Our target is carboxymuconolactone decarboxylase, and the site we are looking at is a mostly helical surface rich in polar and charged side chains.

Here is the target sequence: MEKDRYERGRSLLMDINANNAEKLVESLKDVAPDMHRYVFEFAYGDIYSRPGLDVKTRELATVAALTAMGHLPQLKSHIDAALNTGWTKEEIVEVIMQMAVYAGFPAALNALSAADEVFKRRQ

We start from this 68-residue minibinder: SLAEFAEDNPDAVPMDFLDYIDELAGGDPEKSERWREGFRAAKIEHGDNFTPETRRLAVRLVEEAIAQ

A model of the two together, with the target as the first chain:
């Protein structure tokens, strides 16, 4: 059962954001070698895998949340996933701009700059 | 074929390719998973940027998996 959660989560993340999955494991291997397992199991295997909302919609909601909280490295990773699941850059920009209403202009402006970096390296 | 899909759908994103791979597999979950692994391998090597180069590699690796 625990292995099913892990493999389900790993497979889902590999489908939408393979580079992020690999970076997560590598970046923490010395300081916290088990931390990626909790991300694979809980975030992706348990929450993202729930059938009540599709992965594409979940990624846009995640972009909104990370914009508002200002977690820019994770935001850039999830903008990649949003694009990979079918959101256009224009739609992603609209959601980020919308967050100025709730999280203020500094959060939205920082997030727009982060999104521009992602869009440019995908050209 | 996946190569024809890629040519016919220049704006297709990674999820569109995965959906088409499932369609090619005809609902067989073991084929779908095996063929999806080919697609994942290209993204690991070249990242999730899904550049034209990553796109071409992904098509090649999946077609190799299908041929096996």
């Amino acid at each position: 059962m625990e292995k099913d959660r892990y493999e389900r989560g790993r497979s889902l993340l590999m489908d939408i954001n393979a580079n992020n999955a690999e970076k997560l494991v590598e970046s923490l291997k010395d300081v916290a070698p088990d931390m990626h397992r909790y991300v694979f199991e809980f975030a992706y295997g348990d929450i993202y895998s729930r059938p009540g909302l599709d992965v594409k919609t979940r990624e846009l909601a995640t972009v909104a949340a990370l914009t508002a909280m200002g977690h820019l490295p994770q935001l850039k990773s999830h903008i990649d996933a949003a694009l990979n699941t079918g959101w256009t850059k224009e739609e992603i920009v609209e959601v980020i701009m919308q967050m100025a209403v709730y999280a203020g202009f500094p959060a939205a402006l920082n997030a727009l700059s982060a999104a521009d970096e992602v869009f440019k390296r995908r050209q | 074929s996946l190569a024809e899909f890629a040519e016919d759908n220049p704006d297709a994103v990674p999820m569109d390719f995965l959906d088409y791979i499932d369609e090619l597999a005809g609902g067989d979950p073991e084929k779908s998973e095996r063929w999806r692994e080919g697609f994942r391998a290209a993204k690991i090597e070249h990242g999730d940027n899904f550049t034209p180069e990553t796109r071409r590699l992904a098509v090649r690796l999946v077609e190799e998996a299908i041929a096996q």

The site takes in target residues between R10 and E22, a second stretch from D80 to G86, V55, and the arginines R121 and R122. Every structure and change in binding here is computed by a model, and none is measured. We compare each design with the best so far, the reference. At first that is the starting binder, which the model cannot place reliably on the target.

We begin with M15L+R40Y, in the binder's second and third helices, where neither original residue has contacts we can trust. The pair is predicted to make no real difference. The binder still lacks a settled position, and we keep the starting sequence.

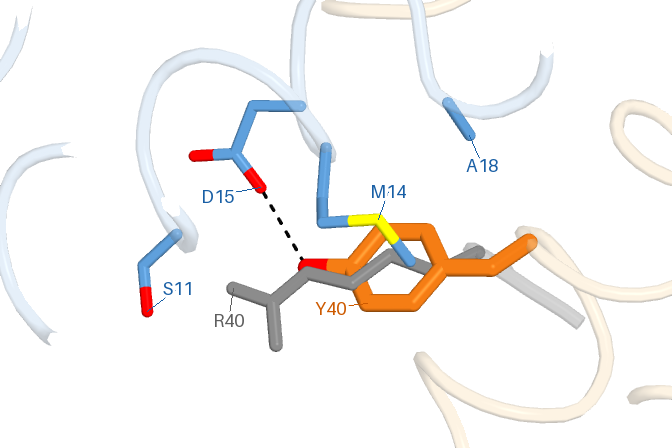
Binder R40Y near target S11, M14, D15 and A18, with the old side chain gray, the new one orange and target residues blue. Here and below, any dashes link polar atoms that lie close in one sampled model; only those that persist from model to model count as bonds in the text.

R40Y+N49T pairs the same tyrosine with a mutation in the loop after helix 3, again with no known contacts to lose. It ranks level with the reference. Its placement remains uncertain, and neither mutation is kept.

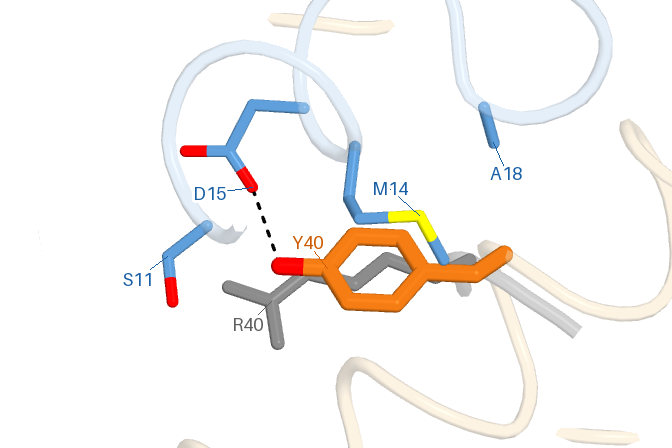
Binder R40Y beside target S11, M14, D15 and A18.

G47F+N49W puts two aromatic rings into that loop, replacing small residues with no established partners. This design ranks higher. We now have a defined pose, in which binder W49 lies against target R121 and R122 while F47 grazes target N19. A broad ring suits the flat ends of arginines, which may explain the gain, though the two mutations are not tested apart. This becomes the reference.

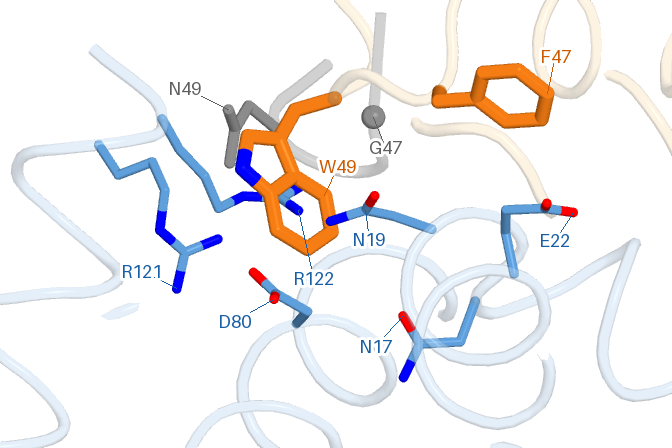
Binder G47F+N49W among target N17, N19, D80, R121 and R122.

Now consider R40Y+F47E. Binder R40 rests on target M14 and forms a salt bridge with target D15, and F47 has its light contact with target N19. The change is computed to be unfavorable. The pose becomes uncertain again, perhaps because a salt bridge and a ring disappear together.

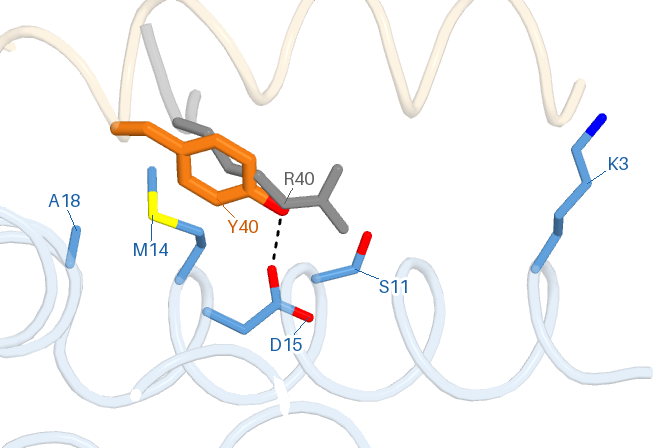
Binder R40Y with target S11, M14, D15 and A18.

M15L+R40Y+F47E repeats those two mutations and also replaces binder M15, which sits against target T85 and shares a backbone hydrogen bond with target N84. It ranks lower than the reference. No reliable pose emerges, so adding leucine does not appear to rescue the pair.

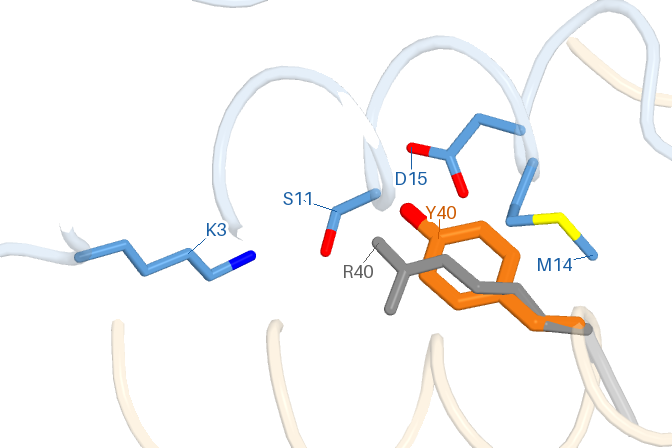
Binder R40Y, laid onto the earlier design's pose, near target S11, M14 and D15.

G38A+R40Y+K43M works entirely within helix 3. Binder G38 has no steady partner, R40 meets target M14 and D15, and K43 hydrogen-bonds to the backbone of that same aspartate. The combination is predicted to be strongly advantageous, and we carry all three forward.

Binder Y40 now covers target M14 and D15 and hydrogen-bonds to the latter, while M43 brushes target A18, N19 and N84. Elsewhere, binder E37 gains a salt bridge with target R10, binder D48 engages target N17 and the backbone of A18, and binder I44 leaves target M14. Tyrosine offers both a ring for methionine and a hydroxyl for aspartate, but the earlier designs containing it gain nothing. Its value probably depends on its neighbors, with alanine perhaps steadying the helix.

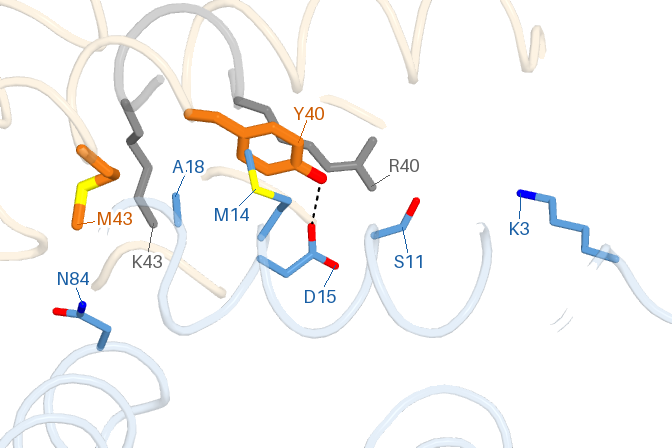
Binder R40Y+K43M facing target M14, D15, A18 and N84.

I44K+W49E introduces two charges, where binder I44 nestles against target A18 and E22 and W49 against the target's arginine pair. The result is computed to be very unfavorable. Although both charges look complementary to the target, the model can no longer place the binder. Losing two hydrophobic contacts may cost more than exposed charges can repay.

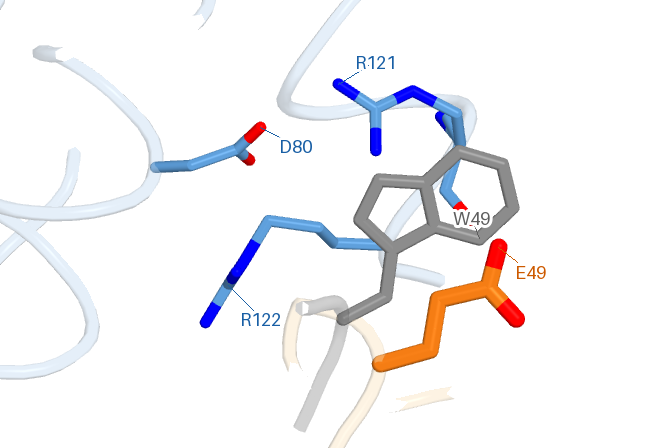
Binder W49E near target D80, R121 and R122.

Next is E37D+Y40W+T51Q. Binder E37 pairs with target R10, Y40 lies over target M14 and D15, and T51 leans on target R122. This design ranks far lower and has no dependable pose. A shorter acid might miss the arginine, and tryptophan lacks tyrosine's hydroxyl, but we cannot separate the three effects.

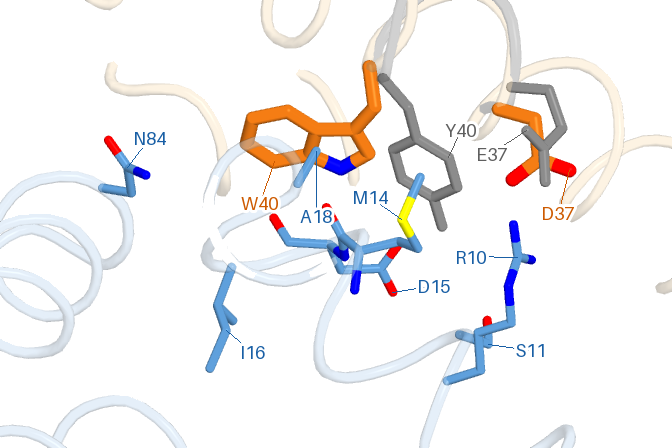
Binder E37D+Y40W beside target R10, S11, M14 and D15.

With F47E+W49T, we replace the two loop rings that rest on target N19 and on target R121 and R122, respectively. The exchange is predicted to be helpful, giving us a new reference. Binder E47 still meets target N19, and T49 keeps contact with target R122. Polar residues, one of them acidic, plausibly suit this arginine-rich edge. Notice that F47E also appears in two designs that rank lower, so the remodelled helix or the accompanying threonine may matter.

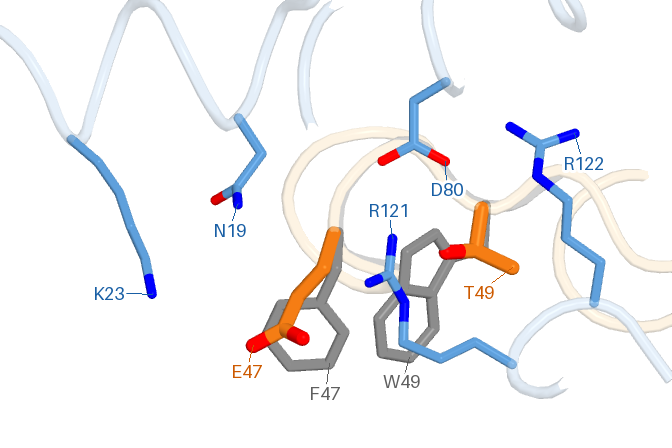
Binder F47E+W49T with target N19, D80, R121 and R122.

D48S+F50L stays in this loop. Binder D48 touches target N17, N19 and D80, hydrogen-bonds to the backbone of target A18, N19 and N20, and uses its own backbone to bond with target N84 and R122. Binder F50 only skims those last two. The pair is predicted to be severely damaging, and the pose is no longer clear. Serine may be unable to sustain that network, or phenylalanine may be needed to shape the loop.

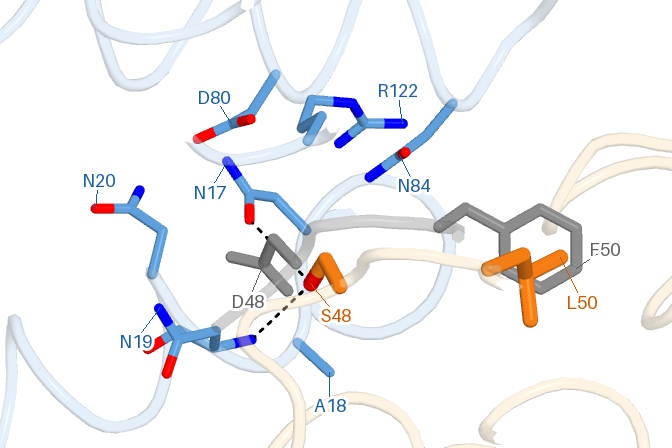
Binder D48S+F50L amid target N17, A18, N19, N20, N84 and R122.

D48G+T49N removes the same aspartate side chain and changes the threonine lying against target R122. It is predicted to be tolerated, with no gain, so the reference stays. Binder G48 retains a backbone hydrogen bond to target R122, and N49 touches both arginines and bonds to R121. Binder E47 trades its packing against target N19 for a backbone hydrogen bond, and Y40 shifts its packing from target D15 to A18. The aspartate is therefore replaceable in this setting, possibly because new bonds compensate.

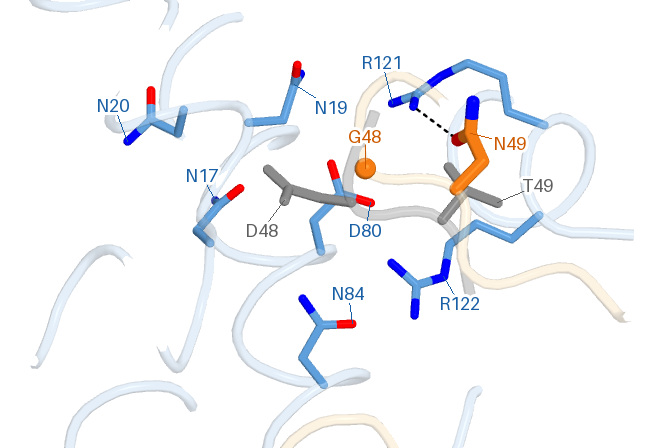
Binder D48G+T49N near target N17, N19, N84, R121 and R122.

In D48E+F50D, we lengthen the well-connected aspartate and put an acid in place of the ring that skims target N84 and R122. It ranks far below the reference. Binder E48 keeps much of the network, though not the bond to target N20, and D50 just reaches target R122. Binder Y40 gains target A18, but E47 loses target N19 and T51 loses target R122. One reading is that F50 supports the loop from within the binder.

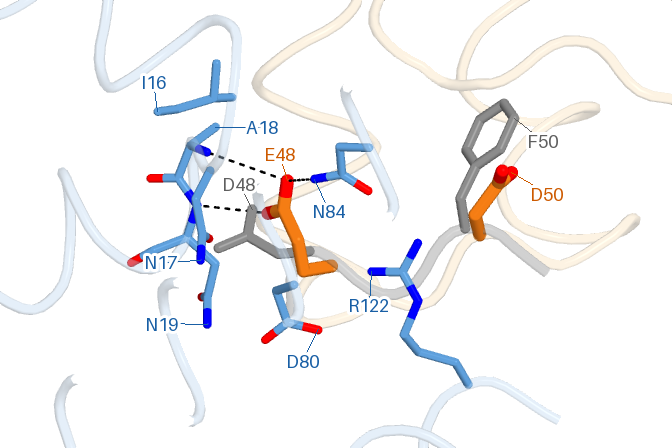
Binder D48E+F50D beside target N17, A18, N19, D80, N84 and R122.

V13F+M15F+F50Y also involves the binder's other contact patch. There, V13 fits against target N84, T85 and G86, and M15 meets target N84 and T85; F50 has only its glancing contacts. The set is computed to be unfavorable. Binder F15 spreads onto target D15, I16 and V55, but F13 keeps only target G86, and Y50 touches what F50 did. The extra reach at position 15 may not offset a poorer fit at 13.

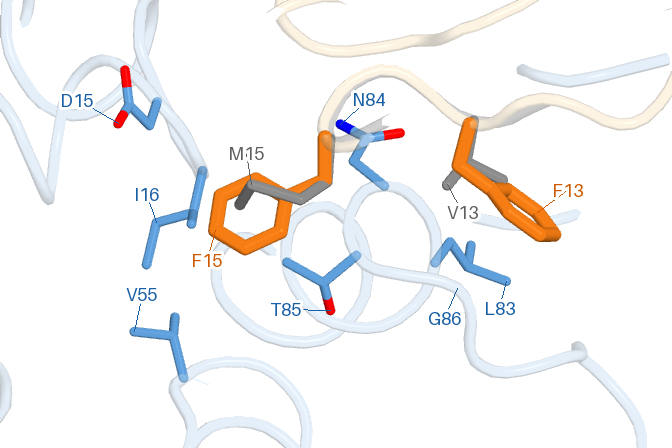
Binder V13F+M15F against target D15, I16, V55, N84, T85 and G86.

V13M+F50H again changes the valine on target N84 through G86 and the ring near target N84 and R122. The model predicts it to be very harmful. Binder M13 contacts only target N84, while H50 keeps the same faint contacts. Compact, branched valine may fit this turn better, although histidine could also be unsettling the binder's loop.

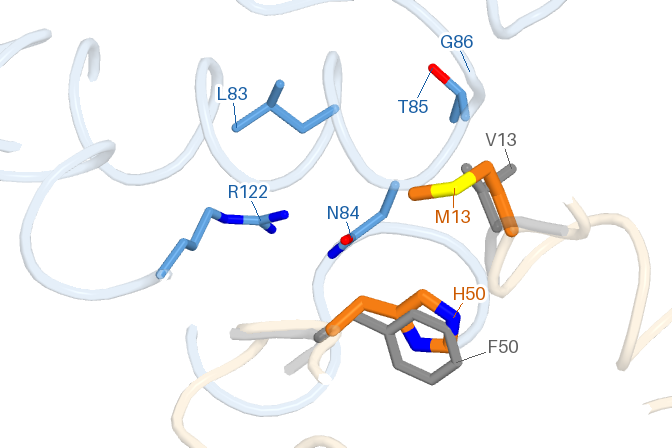
Binder V13M+F50H with target N84, T85, G86 and R122.

M15L+D19R changes helix 2, where binder M15 bonds to the backbone of target N84 and rests on T85, and binder D19 has no lasting contact. This design ranks higher and becomes the reference. Binder L15 preserves both interactions, and R19 lightly touches target V55. Such small contact changes do not explain the gain. Leucine may sit more rigidly, or removing an acid may ease repulsion from target D15.

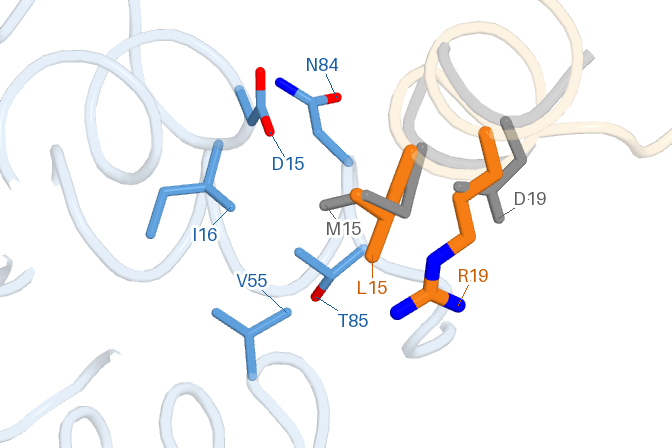
Binder M15L+D19R near target D15, I16, V55, N84 and T85.

L15F+L18P replaces that leucine, on target N84 and T85, along with binder L18, which lies against target D15. It is predicted to be highly damaging, and no trustworthy pose remains. Proline is the likelier cause, since it disrupts helices and an earlier design with F15 keeps its pose.

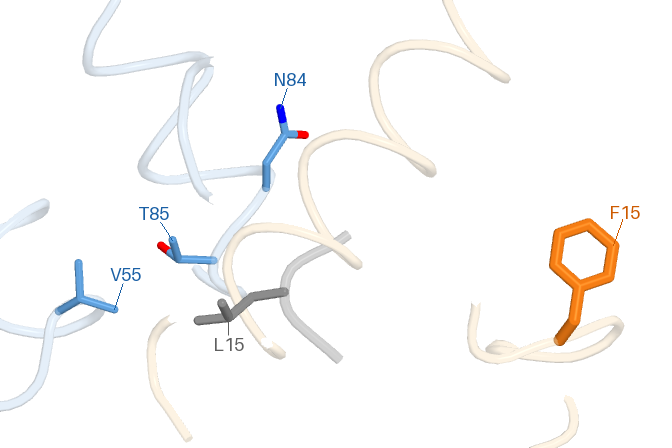
Binder L15F, laid onto the earlier design's pose, beside target V55, N84 and T85.

V13Y+T49W enlarges two binder residues: V13, on target N84 through G86, and T49, which now hydrogen-bonds to target R121 as well as touching R122. The design ranks much lower. Both rings keep the same neighbors, but the hydrogen bond goes. So do the contacts of binder E37, E47 and D48 with target R10, N19 and D80, respectively. Extra bulk may be nudging the whole binder, even though W49 is accommodated in earlier references.

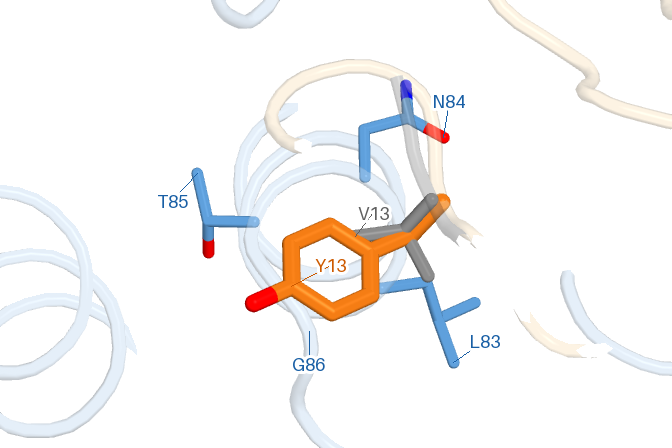
Binder V13Y against target L83, N84, T85 and G86.

Now take Y40R+M43L+T49D. Binder Y40 covers target M14 and D15, M43 grazes target A18, N19 and N84, and T49 meets the arginine pair. Together the mutations are computed to be strongly unfavorable. Binder R40 forms a salt bridge with target D15 and a hydrogen bond to S11, D49 pairs with target R121, and L43 grazes only target A18. Meanwhile, binder D48 loses its links to target N20, D80 and N84. The new salt bridges apparently cannot make up for a less well-seated loop.

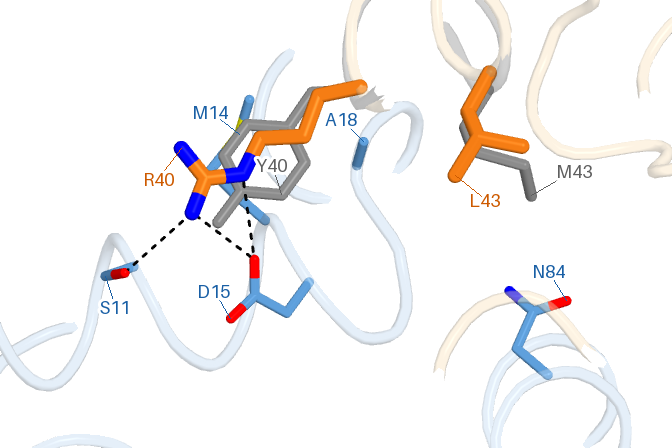
Binder Y40R+M43L facing target S11, M14, D15, A18 and N84.

Y40V+H46Y+T49K alters the same tyrosine and threonine, plus binder H46, which just reaches target R121. This is predicted to be very harmful. Binder V40 keeps target M14 but loses D15, Y46 finds no steady partner, and K49 lies against both target arginines. Binder E37, I44 and D48 also lose target R10, E22 and N20, respectively. Valine is probably too short, and lysine brings positive charge to a positive patch.

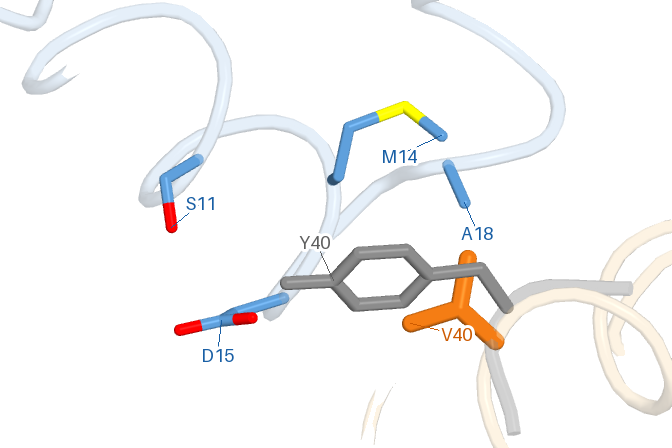
Binder Y40V near target S11, M14, D15 and A18.

The best design overall is thus the one that adds M15L+D19R. Relative to the start it carries M15L+D19R+G38A+R40Y+K43M+G47E+N49T, ranks far higher, and has a confidently predicted interface.

Its sequence is: SLAEFAEDNPDAVPLDFLRYIDELAGGDPEKSERWREAFYAAMIEHEDTFTPETRRLAVRLVEEAIAQ

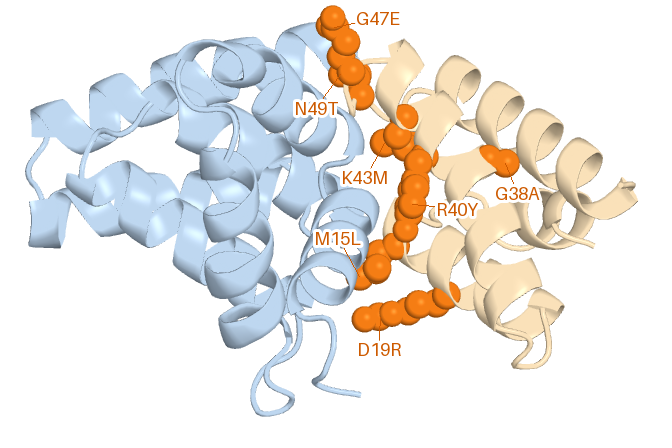
The final complex, with the target pale blue, the binder pale orange and side chains that differ from the start as orange spheres.

So what does this target want from a binder? On helix 3, the predictions favor tyrosine at 40, accompanied by A38 and M43, to cover target M14 and hydrogen-bond to D15. Around it, binder R36 and E37 form salt bridges with target D15 and R10, and hydrophobic I44 meets target A18 and E22. Against target N84 through G86, they favor modest nonpolar side chains, binder V13, P14 and L15, with L18 nearby on target D15.

In the binder's loop, they favor polar residues: E47 pairing with target R121, T49 and T51 along the arginines, and D48 bonding to the backbone of target A18 through N20, though glycine is tolerated there alongside N49. Binder F50 is worth keeping despite its faint contacts, since every design that replaces it ranks lower.

Because the mutations come in groups, the warnings are inferences. The predictions argue against larger residues at binder position 13, proline in helix 2, replacing Y40 once its neighbors are in place, and charge at 44 or 49, even where a salt bridge looks within reach.